# Side-chain swaps in a nanobody against ribosomal protein S18-alanine N-acetyltransferase

The target is bacterial ribosomal protein S18-alanine N-acetyltransferase: MRGQSVMPYALRPMGPHDIDQVAAMEREAFPTLWPPTSYRRELKNRVAEYLVCVHEGEFVTVTPPRRTRLLRLFSRRNKPTAPLQVPLLVGFVGLWYQAGDAHIVSIAVREEYRRRGLGELLLIGAVEMATRRGQQVVTLEVRASNDAAQALYAKYGFSQTGLRPRYYADNHEDAVIMTSDQLGSAEYDALFAGLRKAFEERHGEATREYL

The starting nanobody, numbered sequentially along its chain, is: EVQLVESGGGLVQPGGSLRLSCAASGFTFNKYYIIHWVRRAPGKGEELVAKILPLIGITYYADSVKGRFTISADISKNTAYLQMNSLRVEDTAVYYCARAEIDPHDMDDEPEFDHWGQGTLVTVSS

This is the structural model for those sequences.
Amino acid sequence: MRGQSVMPYALRPMGPHDIDQVAAMEREAFPTLWPPTSYRRELKNRVAEYLVCVHEGEFVTVTPPRRTRLLRLFSRRNKPTAPLQVPLLVGFVGLWYQAGDAHIVSIAVREEYRRRGLGELLLIGAVEMATRRGQQVVTLEVRASNDAAQALYAKYGFSQTGLRPRYYADNHEDAVIMTSDQLGSAEYDALFAGLRKAFEERHGEATREYL
Amino acid sequence: EVQLVESGGGLVQPGGSLRLSCAASGFTFNKYYIIHWVRRAPGKGEELVAKILPLIGITYYADSVKGRFTISADISKNTAYLQMNSLRVEDTAVYYCARAEIDPHDMDDEPEFDHWGQGTLVTVSS
Repeated sequence: MRGQSVMPYALRPMGPHDIDQVAAMEREAFPTLWPPTSYRRELKNRVAEYLVCVHEGEFVTVTPPRRTRLLRLFSRRNKPTAPLQVPLLVGFVGLWYQAGDAHIVSIAVREEYRRRGLGELLLIGAVEMATRRGQQVVTLEVRASNDAAQALYAKYGFSQTGLRPRYYADNHEDAVIMTSDQLGSAEYDALFAGLRKAFEERHGEATREYL
Repeated sequence: EVQLVESGGGLVQPGGSLRLSCAASGFTFNKYYIIHWVRRAPGKGEELVAKILPLIGITYYADSVKGRFTISADISKNTAYLQMNSLRVEDTAVYYCARAEIDPHDMDDEPEFDHWGQGTLVTVSS
């Protein structure tokens, strides 16, 4: 058995401490989006699930959340409060579930971490998450000009199923609607398993954790 | 030696039809390439007319040609086609076939045109 390399990246569910980094990634990836997404509201949305891609071993310092009177009293005891460190996030993907479909509402990788397979990793995570939730297909919108994303989705068994004219507000660009084959079918599961194996051979293994 | 050879241009009356072909050699459509049709009218700039990703069948059209033009590809013949129906005088142009290569492993790839054909003239006039 040959040793398998490991990516320094992992996927896990988005939590409240991730909101600031995800919002920053949204602003970078979608600078004309208005109004900005309320991720606090999204985390409470019963039909939404989000994954974040963490850089294992890299951390950022955040301001601790302001909480109860007990926390206020605790900080008055002259004990220095260490800065709260959370993992560096390098990407995220969000799904909305509707009528048996999982809709990718957003997918983004930090600009500094592009070209490392993280977009493909997030797509793998989205398909795995949708499958765990018993969804029939995954669907999404992608800019008509984004040939690279379209090619990646097509590699993962998505095909064009529609068009939304003048969908993007910044340049009135059309959106191509792409939809996966049936999740859980023998044909799709075999394709997806092969694609995940090929991904691991190119990039190494990445831990993926779901609720 | 990548080559793209356009054919099928000519003179046609308004309302008529033409079918353009783009025969490719030196690469295969059974990989991740984009084939574009681009046109240049006299005294005007370049306009993207249509594109196809032949391996997967994804297509896109400019608003000016939607419903009148159809792009297709035959992988076994390594040839892309542009079926042009209901032609108008403003469709008069030299039509070029152009290629870009895509990395399907990189969502952030930014493909660029790397090869162009010589062009084929389409004239729509009475």

All structures and binding changes described here are computed predictions, and none has been checked by experiment.

Trial 1. The swap p.Asp108Trp, in the binder's CDR3, gives a far better predicted binder than the starting design. Asp108 lies against target Arg114 and forms a salt bridge with it. Tryptophan gives up that charge pair but keeps the contact with Arg114, extends to target Val109 and Gly119, and makes a backbone hydrogen bond to target Arg115. In CDR2, binder Lys51 also gains a hydrogen bond to the backbone of target Ser145 and closer contact with target Asp147. The likely reason for the gain is that a broad indole covers surface a small carboxylate cannot reach, which can outweigh an exposed salt bridge. This variant becomes the current lead.

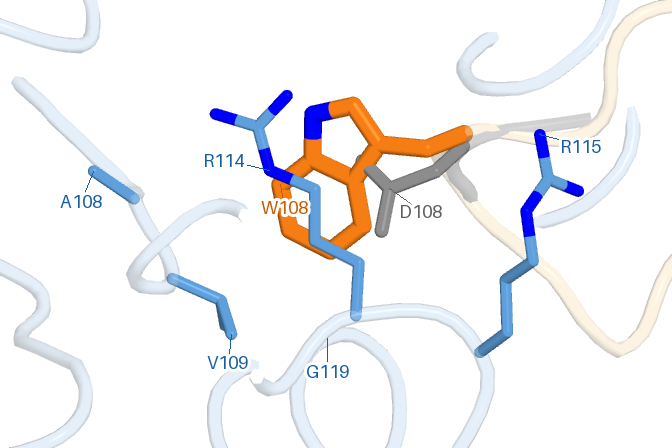
The p.Asp108Trp site, with the old side chain in gray, the new one in orange, and target Ala108, Val109, Arg114, Arg115 and Gly119 in blue. Throughout, dashed lines are the polar contacts of just the one model drawn; the text goes by what most predictions agree on, which may be fewer bonds.

Trial 2. With p.Ile34Ser in CDR1, the design ranks about level with the current lead. Ile34 rests against target Asp147, and serine replaces that contact with a hydrogen bond to the same residue. CDR2 contacts shift too: binder Lys51 trades its bond to target Ser145 for bonds to Ala144 and Gln150, while binder Ile58 loses target Val176. Gains and losses appear to cancel, and the lead is unchanged.

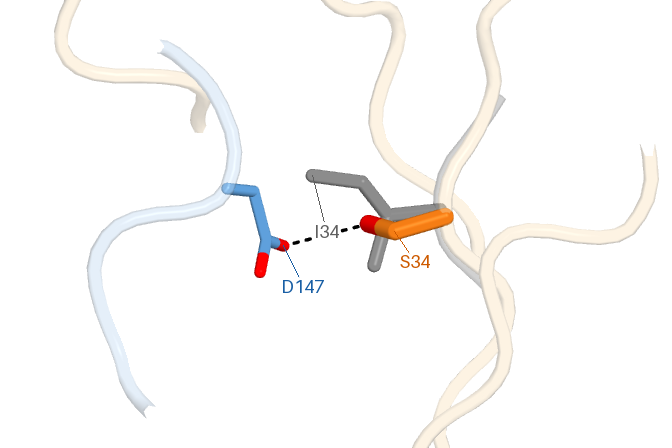
The p.Ile34Ser swap beside target Asp147.

Trial 3. The CDR2 swap p.Leu53Gly is predicted to bind far worse than the current lead. Leu53 only grazes target Asp147, and glycine makes no lasting contact, so the direct loss is small. Elsewhere, binder Tyr32 leaves target Ala151 and binder His105 no longer rests on target Lys155, although binder Asp103 gains a salt bridge to target Arg202. Leucine may brace the neighbouring loops in a way that flexible glycine cannot. Leu53 stays.

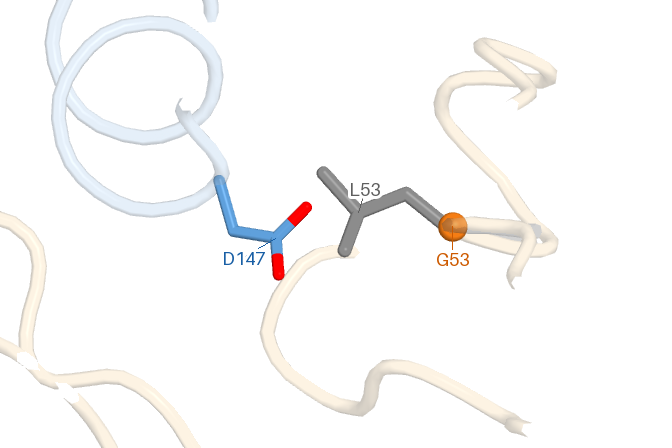
The p.Leu53Gly swap, shown with target Asp147.

Trial 4. In CDR1, p.Tyr32Ser underperforms the current lead in silico by a wide margin. Tyr32 lies against Ala151 on a target helix, whereas serine has no stable contact with the target. Binder His105 picks up a hydrogen bond to target Arg202 but loses its packing against target Lys155. This helical surface seems to need a side chain large enough to cover it, so tyrosine is kept.

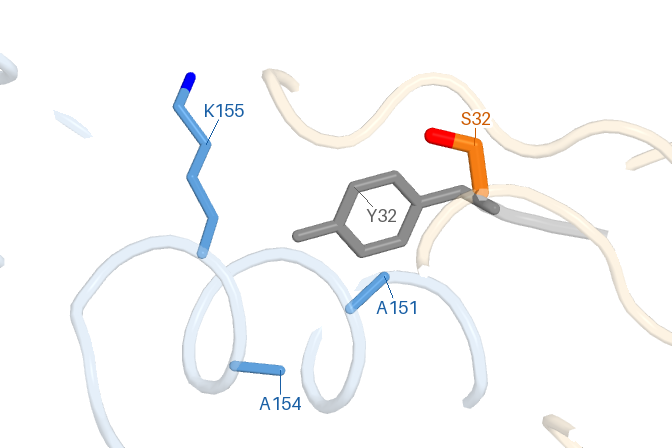
The p.Tyr32Ser swap near target Ala151, Ala154 and Lys155.

Trial 5. The CDR3 variant p.His105Lys is far less likely to bind than the current lead, by the model. His105 hydrogen-bonds to target Lys155 and sits against both Lys155 and Arg202. The variant cannot be placed reliably on the target, so its contacts are unknown. A plausible reading is that a compact, mostly neutral imidazole suits these basic neighbours, while lysine brings a longer chain and a repelling charge. The swap is dropped.

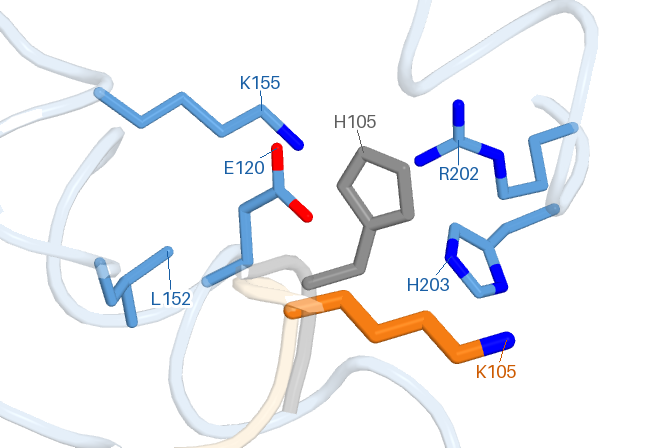
The p.His105Lys swap among target Glu120, Leu152, Lys155, Arg202 and His203.

Trial 6. Also in CDR3, p.Glu110Ile ranks far worse than the current lead. Glu110 has only a glancing contact with target Arg115, and isoleucine has no persistent partner. Contacts rearrange in CDR2, where binder Tyr60 exchanges target Ser145 for Asp174 and binder Ile58 loses target Val176. These changes do not readily explain so large a drop, though losing a negative charge near an arginine may contribute. Glu110 is retained.

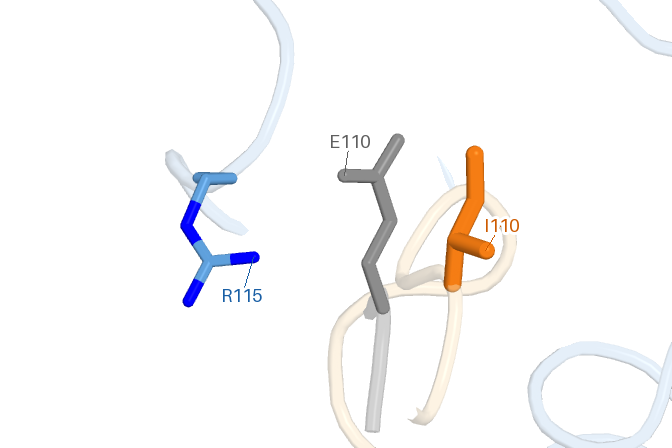
The p.Glu110Ile swap, shown with target Arg115.

Trial 7. The swap p.Asp106Glu in CDR3 leaves predicted binding about the same. Asp106 lies against target Arg115 and forms a salt bridge with it. The longer glutamate still touches Arg115 but hydrogen-bonds to its backbone instead, and binder Pro104 loses contact with target Ala151. Either acid appears acceptable beside this basic loop, and the current lead keeps aspartate.

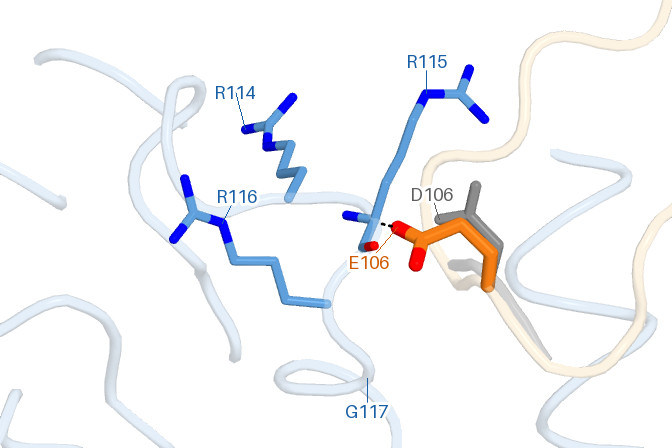
The p.Asp106Glu swap beside target Arg114, Arg115, Arg116 and Gly117.

Trial 8. Introducing p.Met107Trp into CDR3 yields a far poorer predicted binder than the current lead. Binder Met107 fits among target Ile107, Gly119, Ala149, Leu152 and Tyr153, which form a largely nonpolar pocket. No dependable arrangement of the complex emerges for tryptophan. Its rigid rings are probably too bulky for a space that accepts a slim, flexible chain, and the swap is not carried forward.

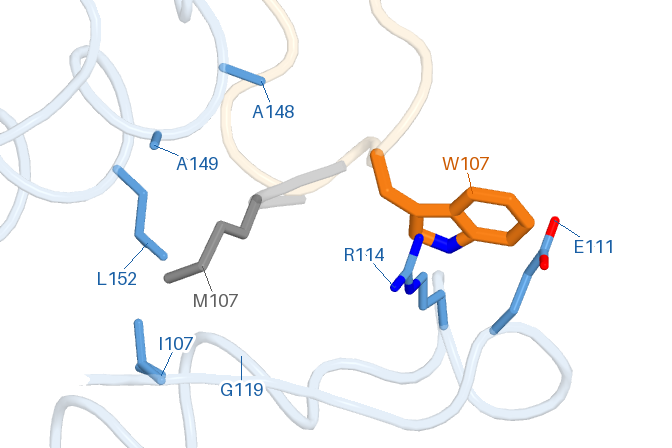
The p.Met107Trp variant laid onto the current lead's pose, with target residues including Ile107, Gly119, Ala149 and Leu152.

Trial 9. At the same position, p.Met107Asp is predicted to bind far worse than the current lead. The model finds no convincing placement for this variant, so any explanation rests on methionine's contacts. Aspartate is too short to reproduce them, and burying a charge beside target Ile107 and Leu152 would be costly. Methionine remains.

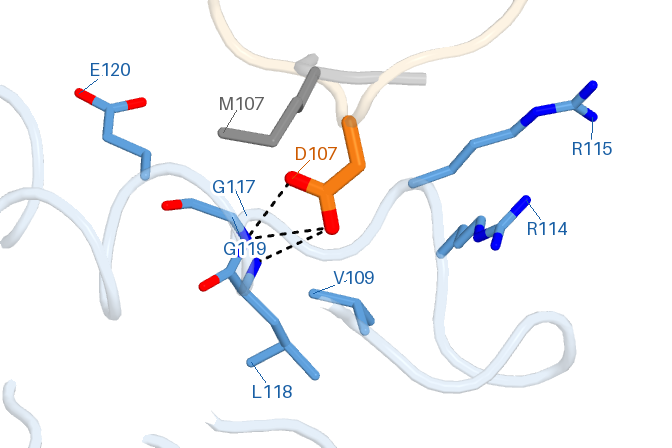
The p.Met107Asp swap, with target residues including Val109, Arg114, Arg115, Gly119 and Glu120.

Trial 10. The CDR3 swap p.Asp109Pro greatly underperforms the current lead in silico. In the lead, Asp109 merely brushes target Arg115 and Ala148, and the proline variant has no reliable bound geometry. Such light contacts do not explain the result. Proline removes a negative charge and a backbone NH while restricting the backbone, so it may distort the loop that presents binder Met107 and Trp108. Aspartate is kept.

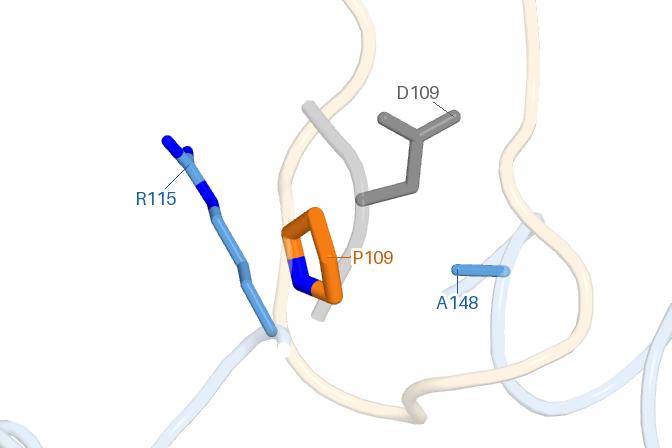
The p.Asp109Pro swap, shown with target Arg115 and Ala148.

Trial 11. With p.Met107Asn, the design ranks far worse than the current lead. Methionine's contacts with the nonpolar pocket have no trustworthy counterpart, because the variant's position on the target is uncertain. Asparagine is neutral, which suggests that charge alone does not account for the aspartate result: a short polar side chain seems unsuitable here in either form. The lead is unchanged.

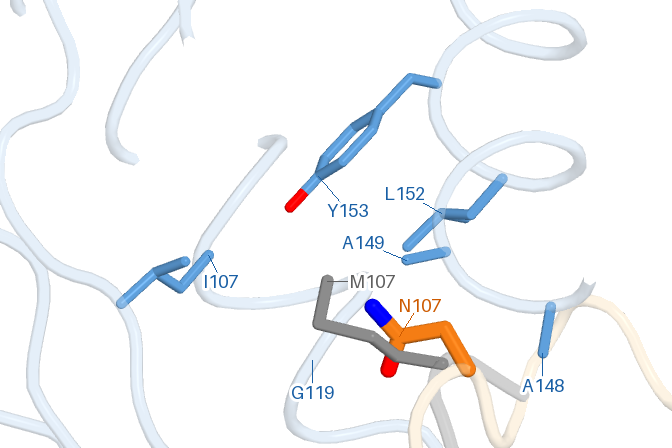
The p.Met107Asn swap with target Ile107, Gly119, Ala148, Ala149, Leu152 and Tyr153.

Trial 12. By the model, p.His105Trp makes the nanobody far less likely to bind than the current lead. Histidine engages target Lys155 and Arg202, while the tryptophan variant yields no well-defined complex. Being aromatic and uncharged is apparently not enough. Together with the lysine result, this suggests that the site depends on histidine's small size and its ability to accept a hydrogen bond. His105 stays.

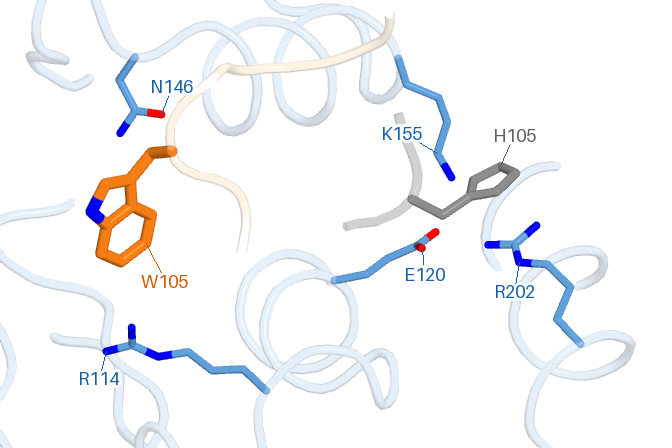
The p.His105Trp variant laid onto the current lead's pose, with target Arg114, Glu120, Asn146, Lys155 and Arg202.

Trial 13. The CDR2 swap p.Thr59Val performs about as well as the current lead in silico. Thr59 is only marginally in contact with target Ala144, and valine makes no sustained contact; neighbouring binder Ile58 loses target Gln160. Because threonine and valine have similar shapes, the result suggests that the hydroxyl matters little here. The swap is not adopted.

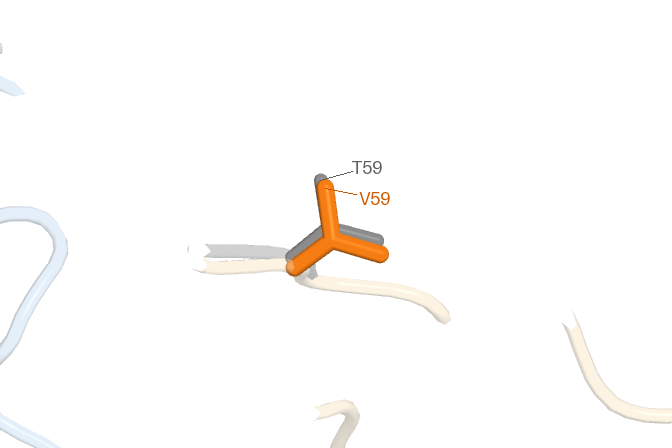
The p.Thr59Val swap, with no target residue close enough to be drawn.

Trial 14. One position earlier, p.Ile58Thr is predicted to bind better than the current lead. Ile58 touches target Gln150, Gln160, Val176 and Met178. Threonine loses Met178, keeps the others and adds a hydrogen bond to Gln150, while binder Lys51 comes to rest against target Ser145. This patch mixes amides with nonpolar groups, and threonine probably suits it by offering a hydroxyl on a similarly branched frame. The design with Thr58 and Trp108 becomes the current lead.

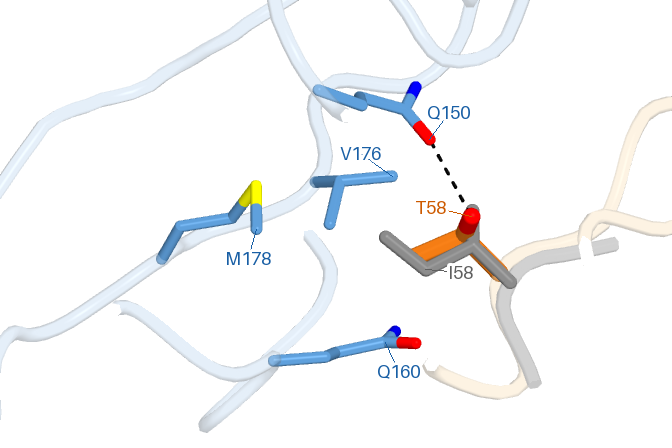
The p.Ile58Thr swap beside target Gln150, Gln160, Val176 and Met178.

Trial 15. The swap p.Ile34Ser, now made alongside Thr58, ranks better than the current lead. Isoleucine presses against target Asp147, whereas serine only skims it. Binder Leu53 now settles against Asp147, and binder Lys51 moves its hydrogen bond from the backbone of target Ser145 to that of Ala144; binder Ile102 loses target Ala148. The smaller residue may give CDR2 room to seat differently. The same swap is neutral in trial 2, where the only sequence difference is Ile58, so its value appears to depend on context. Ser34 joins the current lead.

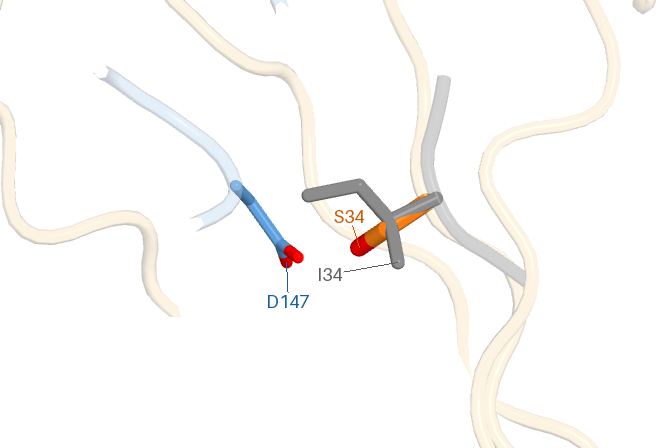
The p.Ile34Ser swap, shown with target Asp147.

Trial 16. In CDR3, p.Met107Leu gives a poorer predicted binder than the current lead. Leucine touches the same pocket residues as methionine and adds a backbone hydrogen bond to target Asn146. Around target Lys155, binder Tyr32 and Pro104 gain hydrogen bonds while binder His105 loses its packing. The contacts alone do not account for the decline, but branched leucine may fit the pocket less comfortably than unbranched methionine. The penalty is milder than for the other replacements here, and Met107 is retained.

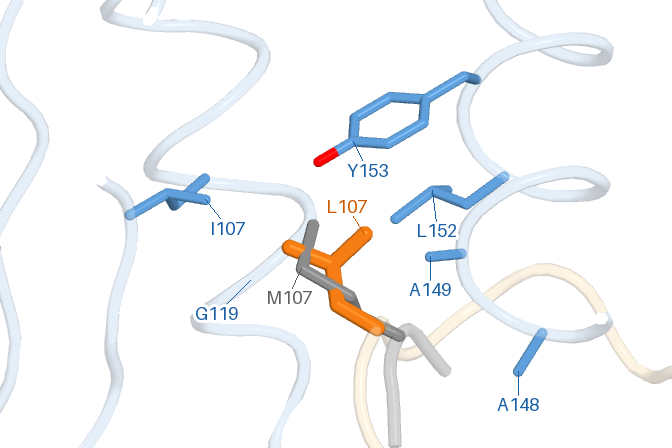
The p.Met107Leu swap among target Ile107, Gly119, Ala148, Ala149, Leu152 and Tyr153.

Trial 17. The CDR3 swap p.Ile102Phe ranks far worse than the current lead. Ile102 lies against target Asp147 and Ala151; phenylalanine keeps both and also reaches Ala148. Binder Ser34 gains a hydrogen bond to target Asp147, while binder Tyr32 loses target Lys155. The added contacts give no warning of the drop, though the larger ring may crowd the loops against this helix. Isoleucine stays.

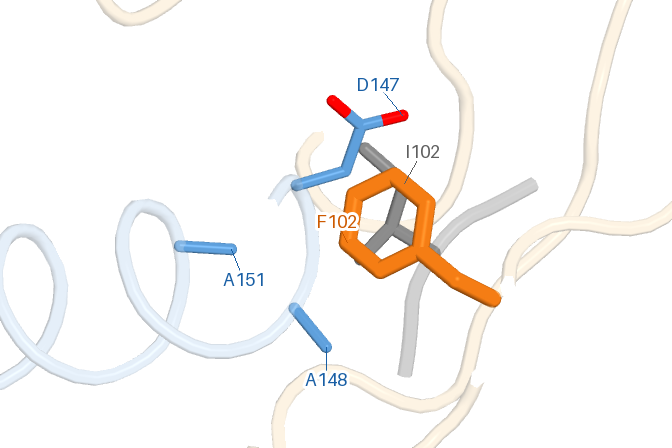
The p.Ile102Phe swap beside target Asp147, Ala148 and Ala151.

Trial 18. With p.Tyr32Phe in CDR1, predicted binding is essentially unchanged. Tyrosine rests on target Ala151 and Lys155, and phenylalanine keeps these contacts while adding Ala154. Set beside the large loss with serine, this points to the ring as the useful feature and the hydroxyl as dispensable. The current lead keeps Tyr32.

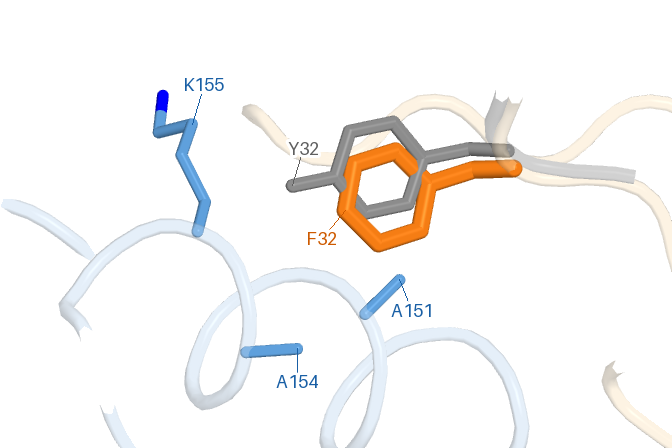
The p.Tyr32Phe swap near target Ala151, Ala154 and Lys155.

The best-ranked design is the lead from trial 15, which carries p.Ile34Ser, p.Ile58Thr and p.Asp108Trp. It is predicted to bind far better than the starting nanobody, and its interface is modelled with confidence.

Its sequence is: EVQLVESGGGLVQPGGSLRLSCAASGFTFNKYYSIHWVRRAPGKGEELVAKILPLIGTTYYADSVKGRFTISADISKNTAYLQMNSLRVEDTAVYYCARAEIDPHDMWDEPEFDHWGQGTLVTVSS

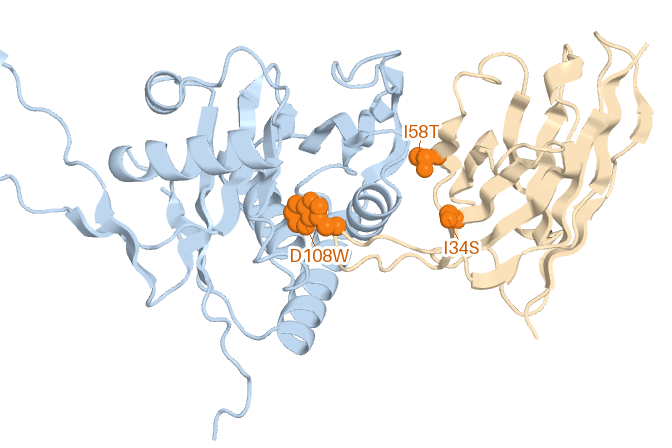
The whole final complex, with the target in pale blue, the binder in pale orange, and the side chains that differ from the start as orange spheres.

Against this target, the predictions favor a binder anchored through CDR3. Binder position 107 is best served by slim, flexible methionine in the pocket lined by target Ile107, Leu152 and Tyr153. Position 108 favors broad tryptophan over aspartate, even beside target Arg114. Histidine suits position 105, against target Lys155 and Arg202, while isoleucine suits 102 and either acid serves at 106, next to target Arg115.

In the other loops, the predictions favor an aromatic ring at binder position 32, over target Ala151, and threonine at 58 to hydrogen-bond with target Gln150. Serine at 34 helps once Thr58 is present. Binder Lys51 and Lys66 form modelled salt bridges with target Asp147 and Asp174 respectively, although no trial tests them.

The predictions disfavor short polar, bulky or branched residues at binder position 107, lysine or tryptophan at 105, phenylalanine at 102 and serine at 32. They also favor keeping binder Leu53, Asp109 and Glu110: each has only light contact with the target when swapped, yet glycine, proline and isoleucine, respectively, bring large losses in predicted binding.